# Fitting a nanobody to a bacterial PPC domain

The nanobody covers a helix and neighbouring strands on its target, a bacterial PPC domain-containing protein. This surface mixes aromatic and aliphatic side chains with charged and polar ones.

Target sequence: MLNYEFKKIKDTYILRLNKGAEIIQSIKDFCNENNIKTGTVQGIGAVNSATFGFFNPENKKYQERTFSDPREITSLLGNITTKNGEIYLHLHMNTSGADYNTIGGHLISATISLTGEIFITQIDTAIERFHDENTGLNLFKF

Starting nanobody: QVQLVESGGGLVQAEGSLRLSCLVSGDLLSIYSSGWYRQAPGKQREFVARINSRGKTEYADSVRGRFTISKDNSKKTLYLQMGSLQPEDTAVYYCRLEVSFSYWGQGTQVTVSS

The predicted pose of the binder on its target:
Amino acid sequence: MLNYEFKKIKDTYILRLNKGAEIIQSIKDFCNENNIKTGTVQGIGAVNSATFGFFNPENKKYQERTFSDPREITSLLGNITTKNGEIYLHLHMNTSGADYNTIGGHLISATISLTGEIFITQIDTAIERFHDENTGLNLFKF
Amino acid sequence: QVQLVESGGGLVQAEGSLRLSCLVSGDLLSIYSSGWYRQAPGKQREFVARINSRGKTEYADSVRGRFTISKDNSKKTLYLQMGSLQPEDTAVYYCRLEVSFSYWGQGTQVTVSS
Repeated sequence: MLNYEFKKIKDTYILRLNKGAEIIQSIKDFCNENNIKTGTVQGIGAVNSATFGFFNPENKKYQERTFSDPREITSLLGNITTKNGEIYLHLHMNTSGADYNTIGGHLISATISLTGEIFITQIDTAIERFHDENTGLNLFKF
Repeated sequence: QVQLVESGGGLVQAEGSLRLSCLVSGDLLSIYSSGWYRQAPGKQREFVARINSRGKTEYADSVRGRFTISKDNSKKTLYLQMGSLQPEDTAVYYCRLEVSFSYWGQGTQVTVSS
């Protein structure tokens, strides 16, 4: 039924993402349901599909690649902010497969194959993003 | 590969209607915000309409009430229904998917004759 289960203590949420959950949508849904607009994300787990992005600084274009083999999530790190009043996740992820090589990048999407173990720390403030034409990036707005 | 493919453009008489479609690879429409932009000759690309992953919409003032953005996640398609078209709506229309950086389609030409 739900893609996740969780426990809250103070400003910290401990999530388990269930098999078949897509990581980005699941964390967005969680943040919307719990009114988390700013925070940090860290976690580990396992995926059987992951799409990573890389911003090429030479041509300022985004590249992406999808891996469909089973992989261990060795790190899932990032933050929760807002852009145009909407939850904006900025997550990077590293994985290793059966050959123990590490592949990762900017997380575009990934599907949990076994479990995702995620801590979210809520920060009681508002941080918006704005699109900066000079860099081509969505920067923190202070 | 993330791909966006627009279709549905063409030549239409003023006050006419067109429906644009944008096929989005993968399940990314259910995850990310998407929208339509347009660029007329000699002008900068401008915002037309946006829809977020939960279905909330936003429109440029110049098209509010005449255009409707929608999506069908099961068909992986973003739509723009354009009504009451005027010559000033003539432009190349681009589909945009707002991941960390935007992905853009190739564009589809809409030409509104008087």

Every structure here, and every gain, loss or lack of change in binding, is computed rather than measured. Numbering is sequential along each chain, and substitutions are always in the nanobody. Each candidate is built on and compared with the current lead, initially the starting nanobody.

## Candidate 1

What comes of glutamine in place of Asn52, isoleucine of Val99, histidine of Ser100 and arginine of Tyr103?

This candidate is predicted to bind more tightly and becomes the current lead. In CDR3, His100 trades serine's hydrogen bond to target His106 for packing against target His90 and His106, and bonds to target Tyr88. Gln52 and Arg103 lose hydrogen bonds, so the new ring may supply the gain, though its effect is not isolated.

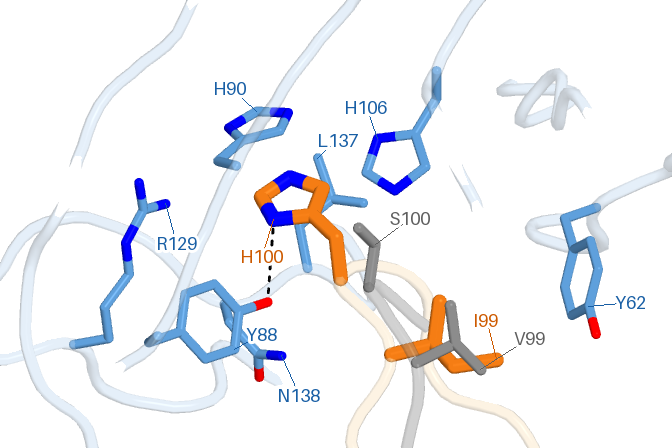
Histidine in place of Ser100 and isoleucine of Val99 (old gray, new orange), with target Tyr88, His90 and His106 in blue. Only one of the repeated predictions is pictured each time, with dashes for its possible hydrogen bonds; a bond that most other predictions lack is treated as absent in the text.

## Candidate 2

What about proline in place of Arg54, valine of Phe101 and asparagine of Ser102?

Predicted binding weakens. Phe101 touches target Gly53, Phe55, Tyr62, His106 and Leu137, whereas the smaller valine reaches only Tyr62 and Leu137. Position 102 also loses hydrogen bonds to target His131 and Gly136.

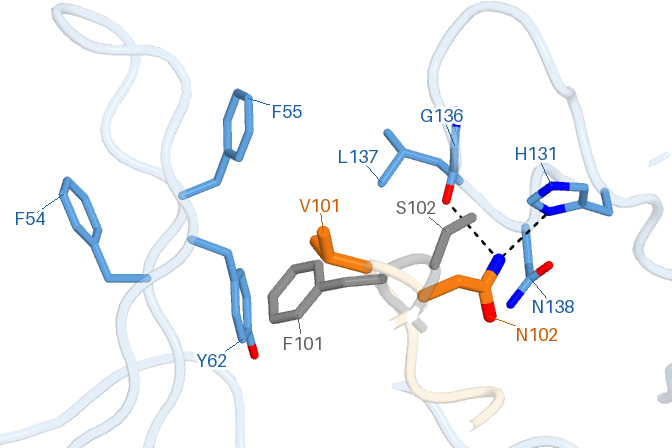
Valine in place of Phe101 and asparagine of Ser102, near target Phe55, Tyr62 and His131.

## Candidate 3

How does the nanobody fare with valine in place of Ile31, aspartate of Ser33, glycine of Arg54 and proline of Ile99?

It is predicted to bind far more weakly, and its placement is uncertain. Proline lacks a backbone NH and might disrupt the backbone bond between position 99 and target Asn138.

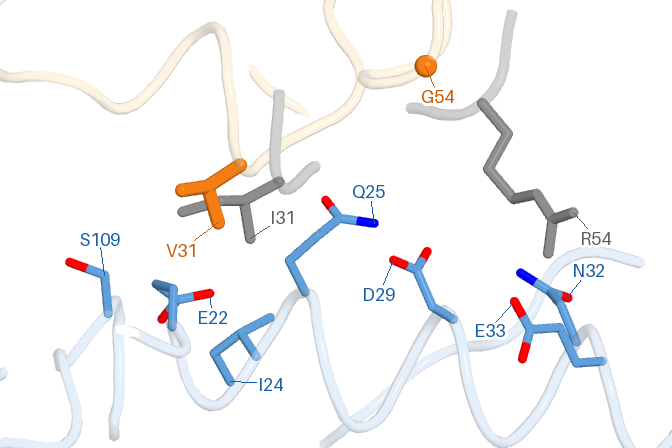
Valine in place of Ile31 and glycine of Arg54, near target Ile24 and Asn32.

## Candidate 4

What follows from arginine in place of Ile31, glutamate of Ser53, aspartate of Glu98 and threonine of Ile99?

Computed binding is much weaker, and no reliable complex emerges to explain why. The contacts at stake include Ser53's hydrogen bond to target Lys28 and Ile31's packing against target Ile24, a nonpolar neighbour that may suit arginine poorly.

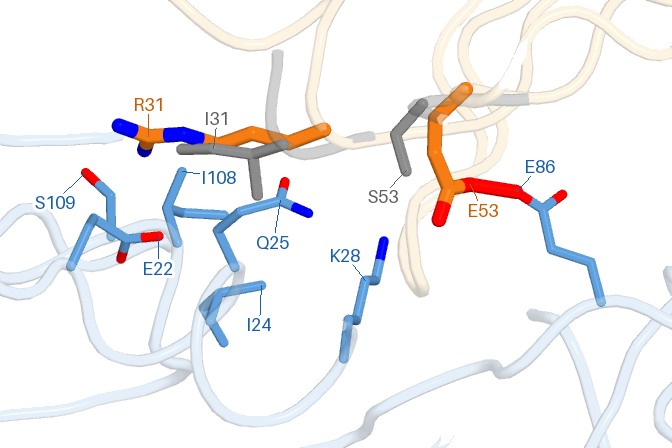
Arginine in place of Ile31 and glutamate of Ser53, near target Ile24, Lys28 and Glu86.

## Candidate 5

And histidine in place of Arg50, proline of Arg54, and valine of both Ile31 and Ile99?

The nanobody is expected to bind far more weakly. Arg50 and Arg54 rest against target Asn84 and Asn32 in the current lead, but the new arrangement is too uncertain to reveal a cause.

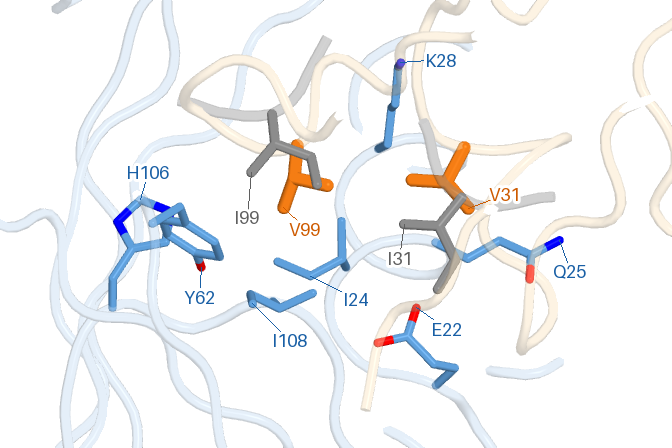
Valine in place of Ile31 and Ile99, near target Ile24 and Ile108.

## Candidate 6

What happens with leucine in place of Ile31, aspartate of Arg96, and glycine of both Gln52 and Ser102?

Predicted binding is about the same, so the current lead stays. The glycines give up contacts with target Glu86, His131 and Gly136. Perhaps in compensation, Arg96's positive charge no longer sits beside target Lys83, and Arg54 forms a salt bridge with target Asp29.

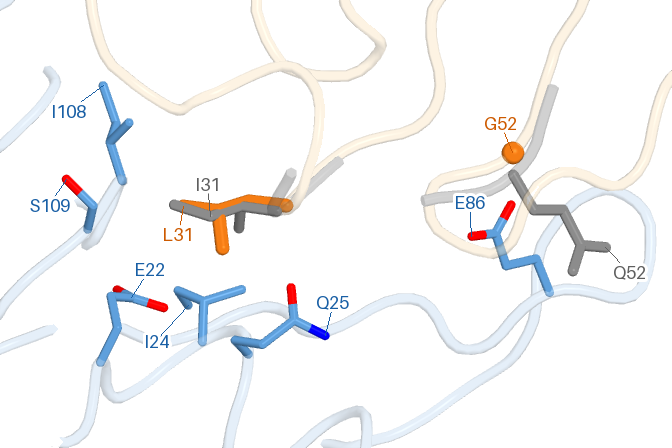
Leucine in place of Ile31 and glycine of Gln52, near target Gln25 and Glu86.

## Candidate 7

How about threonine in place of Ser30, valine of Ile31 and lysine of Arg54?

This version is predicted to bind more weakly. In CDR1, the shorter Val31 still reaches target Ile24 but misses Glu22. Lys54 leaves target Asn32 for a salt bridge with Asp29, which apparently cannot offset the lost packing.

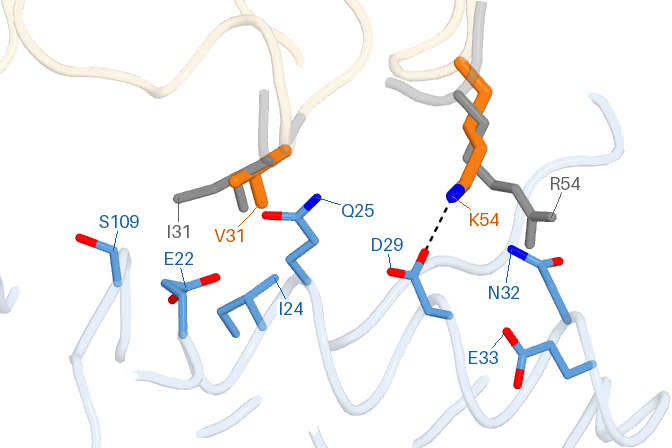
Valine in place of Ile31 and lysine of Arg54, near target Glu22 and Asp29.

## Candidate 8

What results from phenylalanine in place of Ile31, aspartate of Ser33, and asparagine of both Ser102 and Arg103?

Weaker binding is predicted. Bulky Phe31 loses contact with target Ile24 and Lys28, and Asn103 no longer reaches target Tyr62. These losses may outweigh Asp33's new salt bridge to target Lys28.

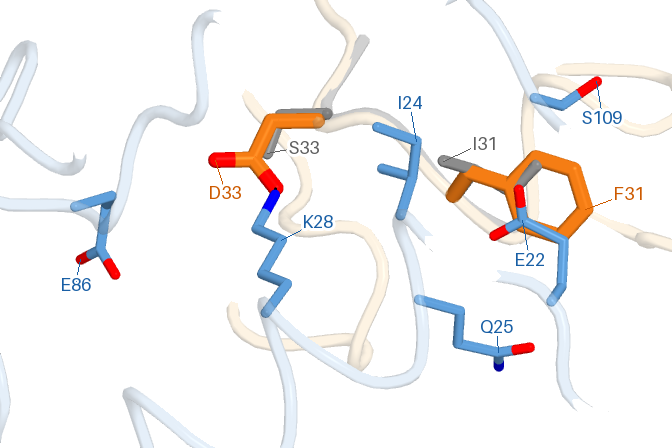
Phenylalanine in place of Ile31 and aspartate of Ser33, near target Ile24 and Lys28.

## Candidate 9

What of glutamate in place of Ile31, tyrosine of Ser53, threonine of His100 and leucine of Ser102?

The design is modelled to bind more weakly. Glu31 brings negative charge beside target Glu22, Thr100 loses target His90 and Asn138, and Leu102 forfeits serine's hydrogen bonds. Tyr53's new bonds to target Asp29 and Asn32 seem insufficient to compensate.

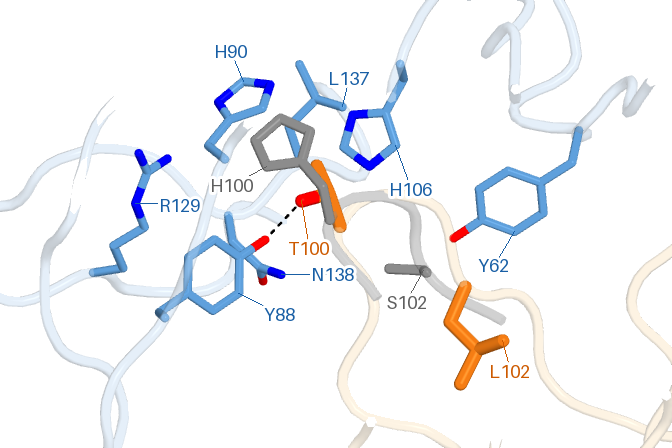
Threonine in place of His100 and leucine of Ser102, near target His90 and Asn138.

## Candidate 10

What is the effect of arginine in place of Ser30, tryptophan of Phe101 and tyrosine of Arg103?

Computed binding is essentially unchanged, and the current lead stands. Arg30 reaches target Gln25 and Tyr103 bonds to target Glu64. Trp101 covers most of phenylalanine's patch but misses target Leu137, while hydrogen bonds elsewhere are both gained and lost.

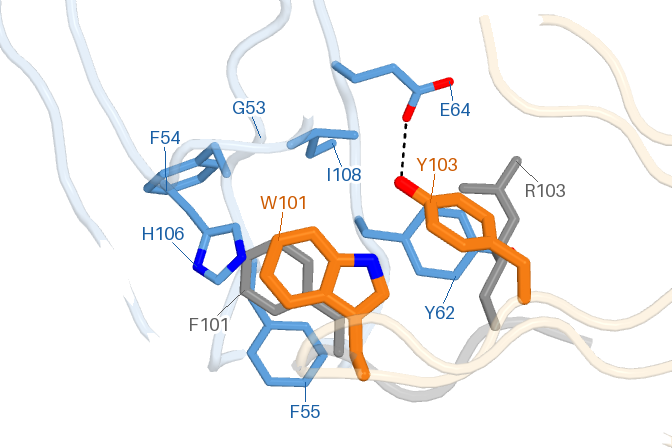
Tryptophan in place of Phe101 and tyrosine of Arg103, near target Phe55 and Glu64.

## Candidate 11

How do asparagine in place of Gln52, tryptophan of Phe101, aspartate of Ser102 and tyrosine of Arg103 combine?

They yield a nanobody predicted to bind more weakly. Trp101 and Tyr103 sit much as in candidate 10, but Asp102 loses serine's bonds to target His131 and Gly136, and Ser53 releases target Lys28. Those losses may contribute, as may the absence of Arg30.

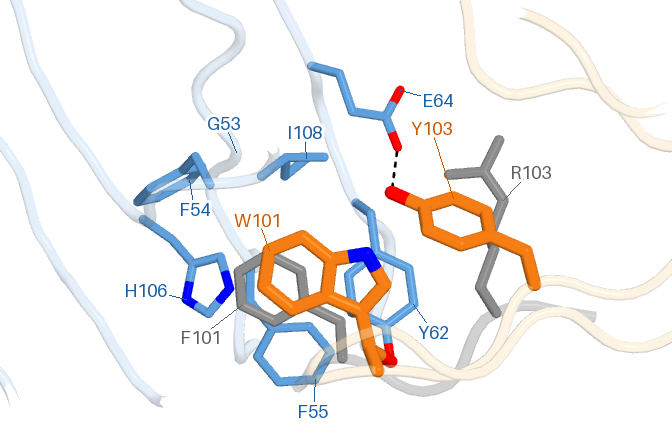
Tryptophan in place of Phe101 and tyrosine of Arg103, near target Tyr62 and His106.

## Candidate 12

What about leucine in place of Ile31, serine of Arg50, tryptophan of Phe101 and phenylalanine of Ser102?

Predicted to bind far more tightly, this becomes the current lead. Leu31 adds target Gln25 to isoleucine's contacts. Trp101 spreads a larger ring over the whole patch phenylalanine occupied, and Phe102 exchanges hydrogen bonds for packing against target His131.

Ser50 makes no lasting contact, and Arg96 no longer crowds the like-charged target Lys83. Leu31 and Trp101 each appeared earlier without a net gain, so the benefit may depend on the combination.

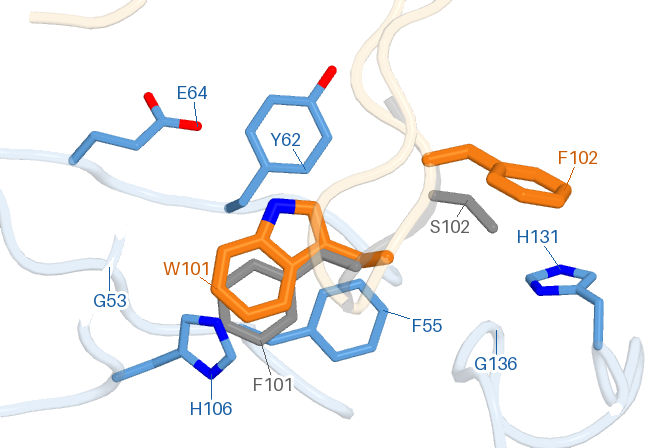
Tryptophan in place of Phe101 and phenylalanine of Ser102, near target Phe55, Tyr62 and His131.

## Candidate 13

What happens with glutamine in place of Arg54, proline of Trp101, and leucine of both Ile99 and Arg103?

Much weaker binding is predicted. Pro101 cannot match tryptophan's reach to target Gly53 and His106. Nonpolar Leu103 loses the hydrogen bond to target Tyr62 and salt bridge to target Glu64 that arginine makes in the current lead, and Gln54 leaves target Asn32.

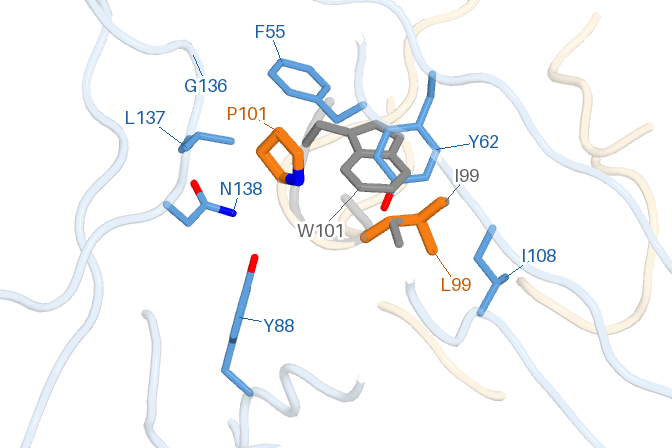
Proline in place of Trp101 and leucine of Ile99, near target Phe55, Tyr62 and Ile108.

## Candidate 14

What comes of arginine in place of Ser30, threonine of Ser53 and aspartate of Glu98?

The candidate is predicted to bind more tightly and takes over as the current lead. Arg30 lies against and hydrogen-bonds to target Gln25, which serine only grazes. In CDR2, Thr53 loses target Lys28 but adds packing to its bonds with target Glu86. Asp98 preserves the salt bridge to target Lys83. The added contacts plausibly share the credit.

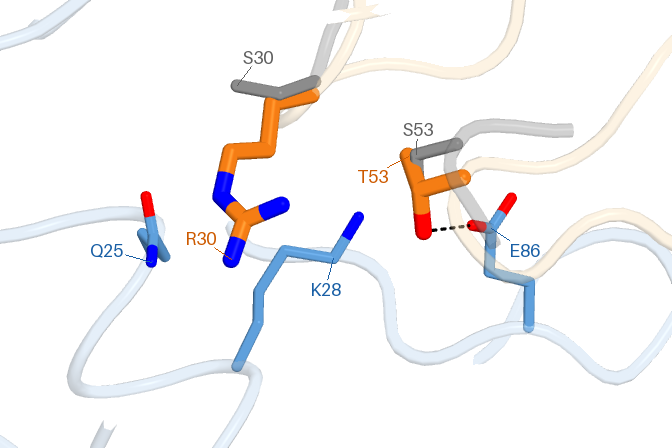
Threonine in place of Ser53 and arginine of Ser30, near target Gln25, Lys28 and Glu86.

## Candidate 15

How about threonine in place of Arg30, tyrosine of Gln52 and asparagine of His100?

Expected binding weakens, so these substitutions are dropped. Thr30 only brushes target Gln25, Tyr52 shifts its packing from target Glu86 to Asn84, and Leu28 loses target Ile108. Asn100 retains most of histidine's contacts, so the cause may lie outside that position.

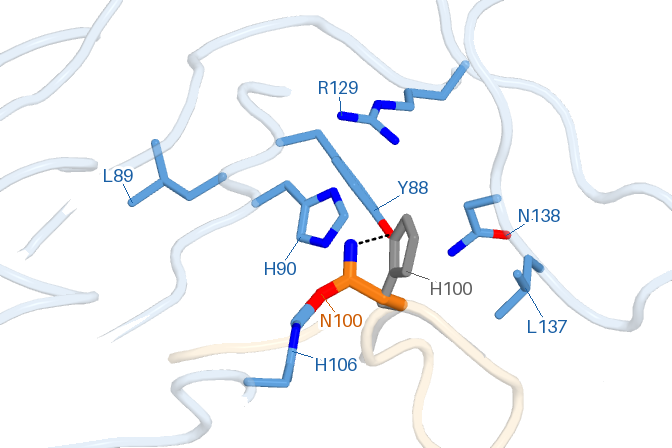
Asparagine in place of His100, near target Tyr88, His90 and His106.

## Which design comes out best?

Candidate 14, which also carries the substitutions of candidates 1 and 12, is predicted to bind far more tightly than the starting nanobody, with a confidently modelled interface.

Final nanobody: QVQLVESGGGLVQAEGSLRLSCLVSGDLLRLYSSGWYRQAPGKQREFVASIQTRGKTEYADSVRGRFTISKDNSKKTLYLQMGSLQPEDTAVYYCRLDIHWFRWGQGTQVTVSS

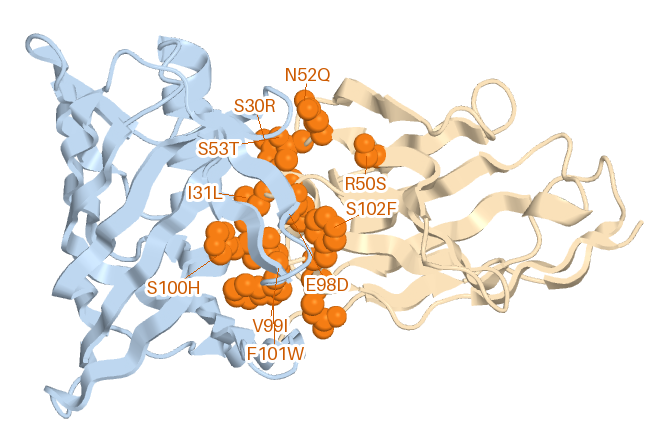
The final complex, with the target pale blue, the nanobody pale orange and the substituted side chains as orange spheres.

## What does this target want from a binder?

Because substitutions come in groups, preferences at single positions are inferences. In CDR3, the predictions favor a large aromatic at 101 against target Phe55, Tyr62 and His106, flanked by histidine at 100 beside target His90 and phenylalanine at 102 on target His131. Complementary charges border these rings: an acid at 98 for target Lys83 and arginine at 103 for target Glu64.

Along the target helix, they favor arginine at nanobody positions 30 and 54 and leucine at 31. Glutamine at 52 and threonine at 53 suit target Glu86.

They disfavor combinations that put valine or proline at 101, put valine, phenylalanine or a charged residue at 31, or pull position 103 away from target Tyr62.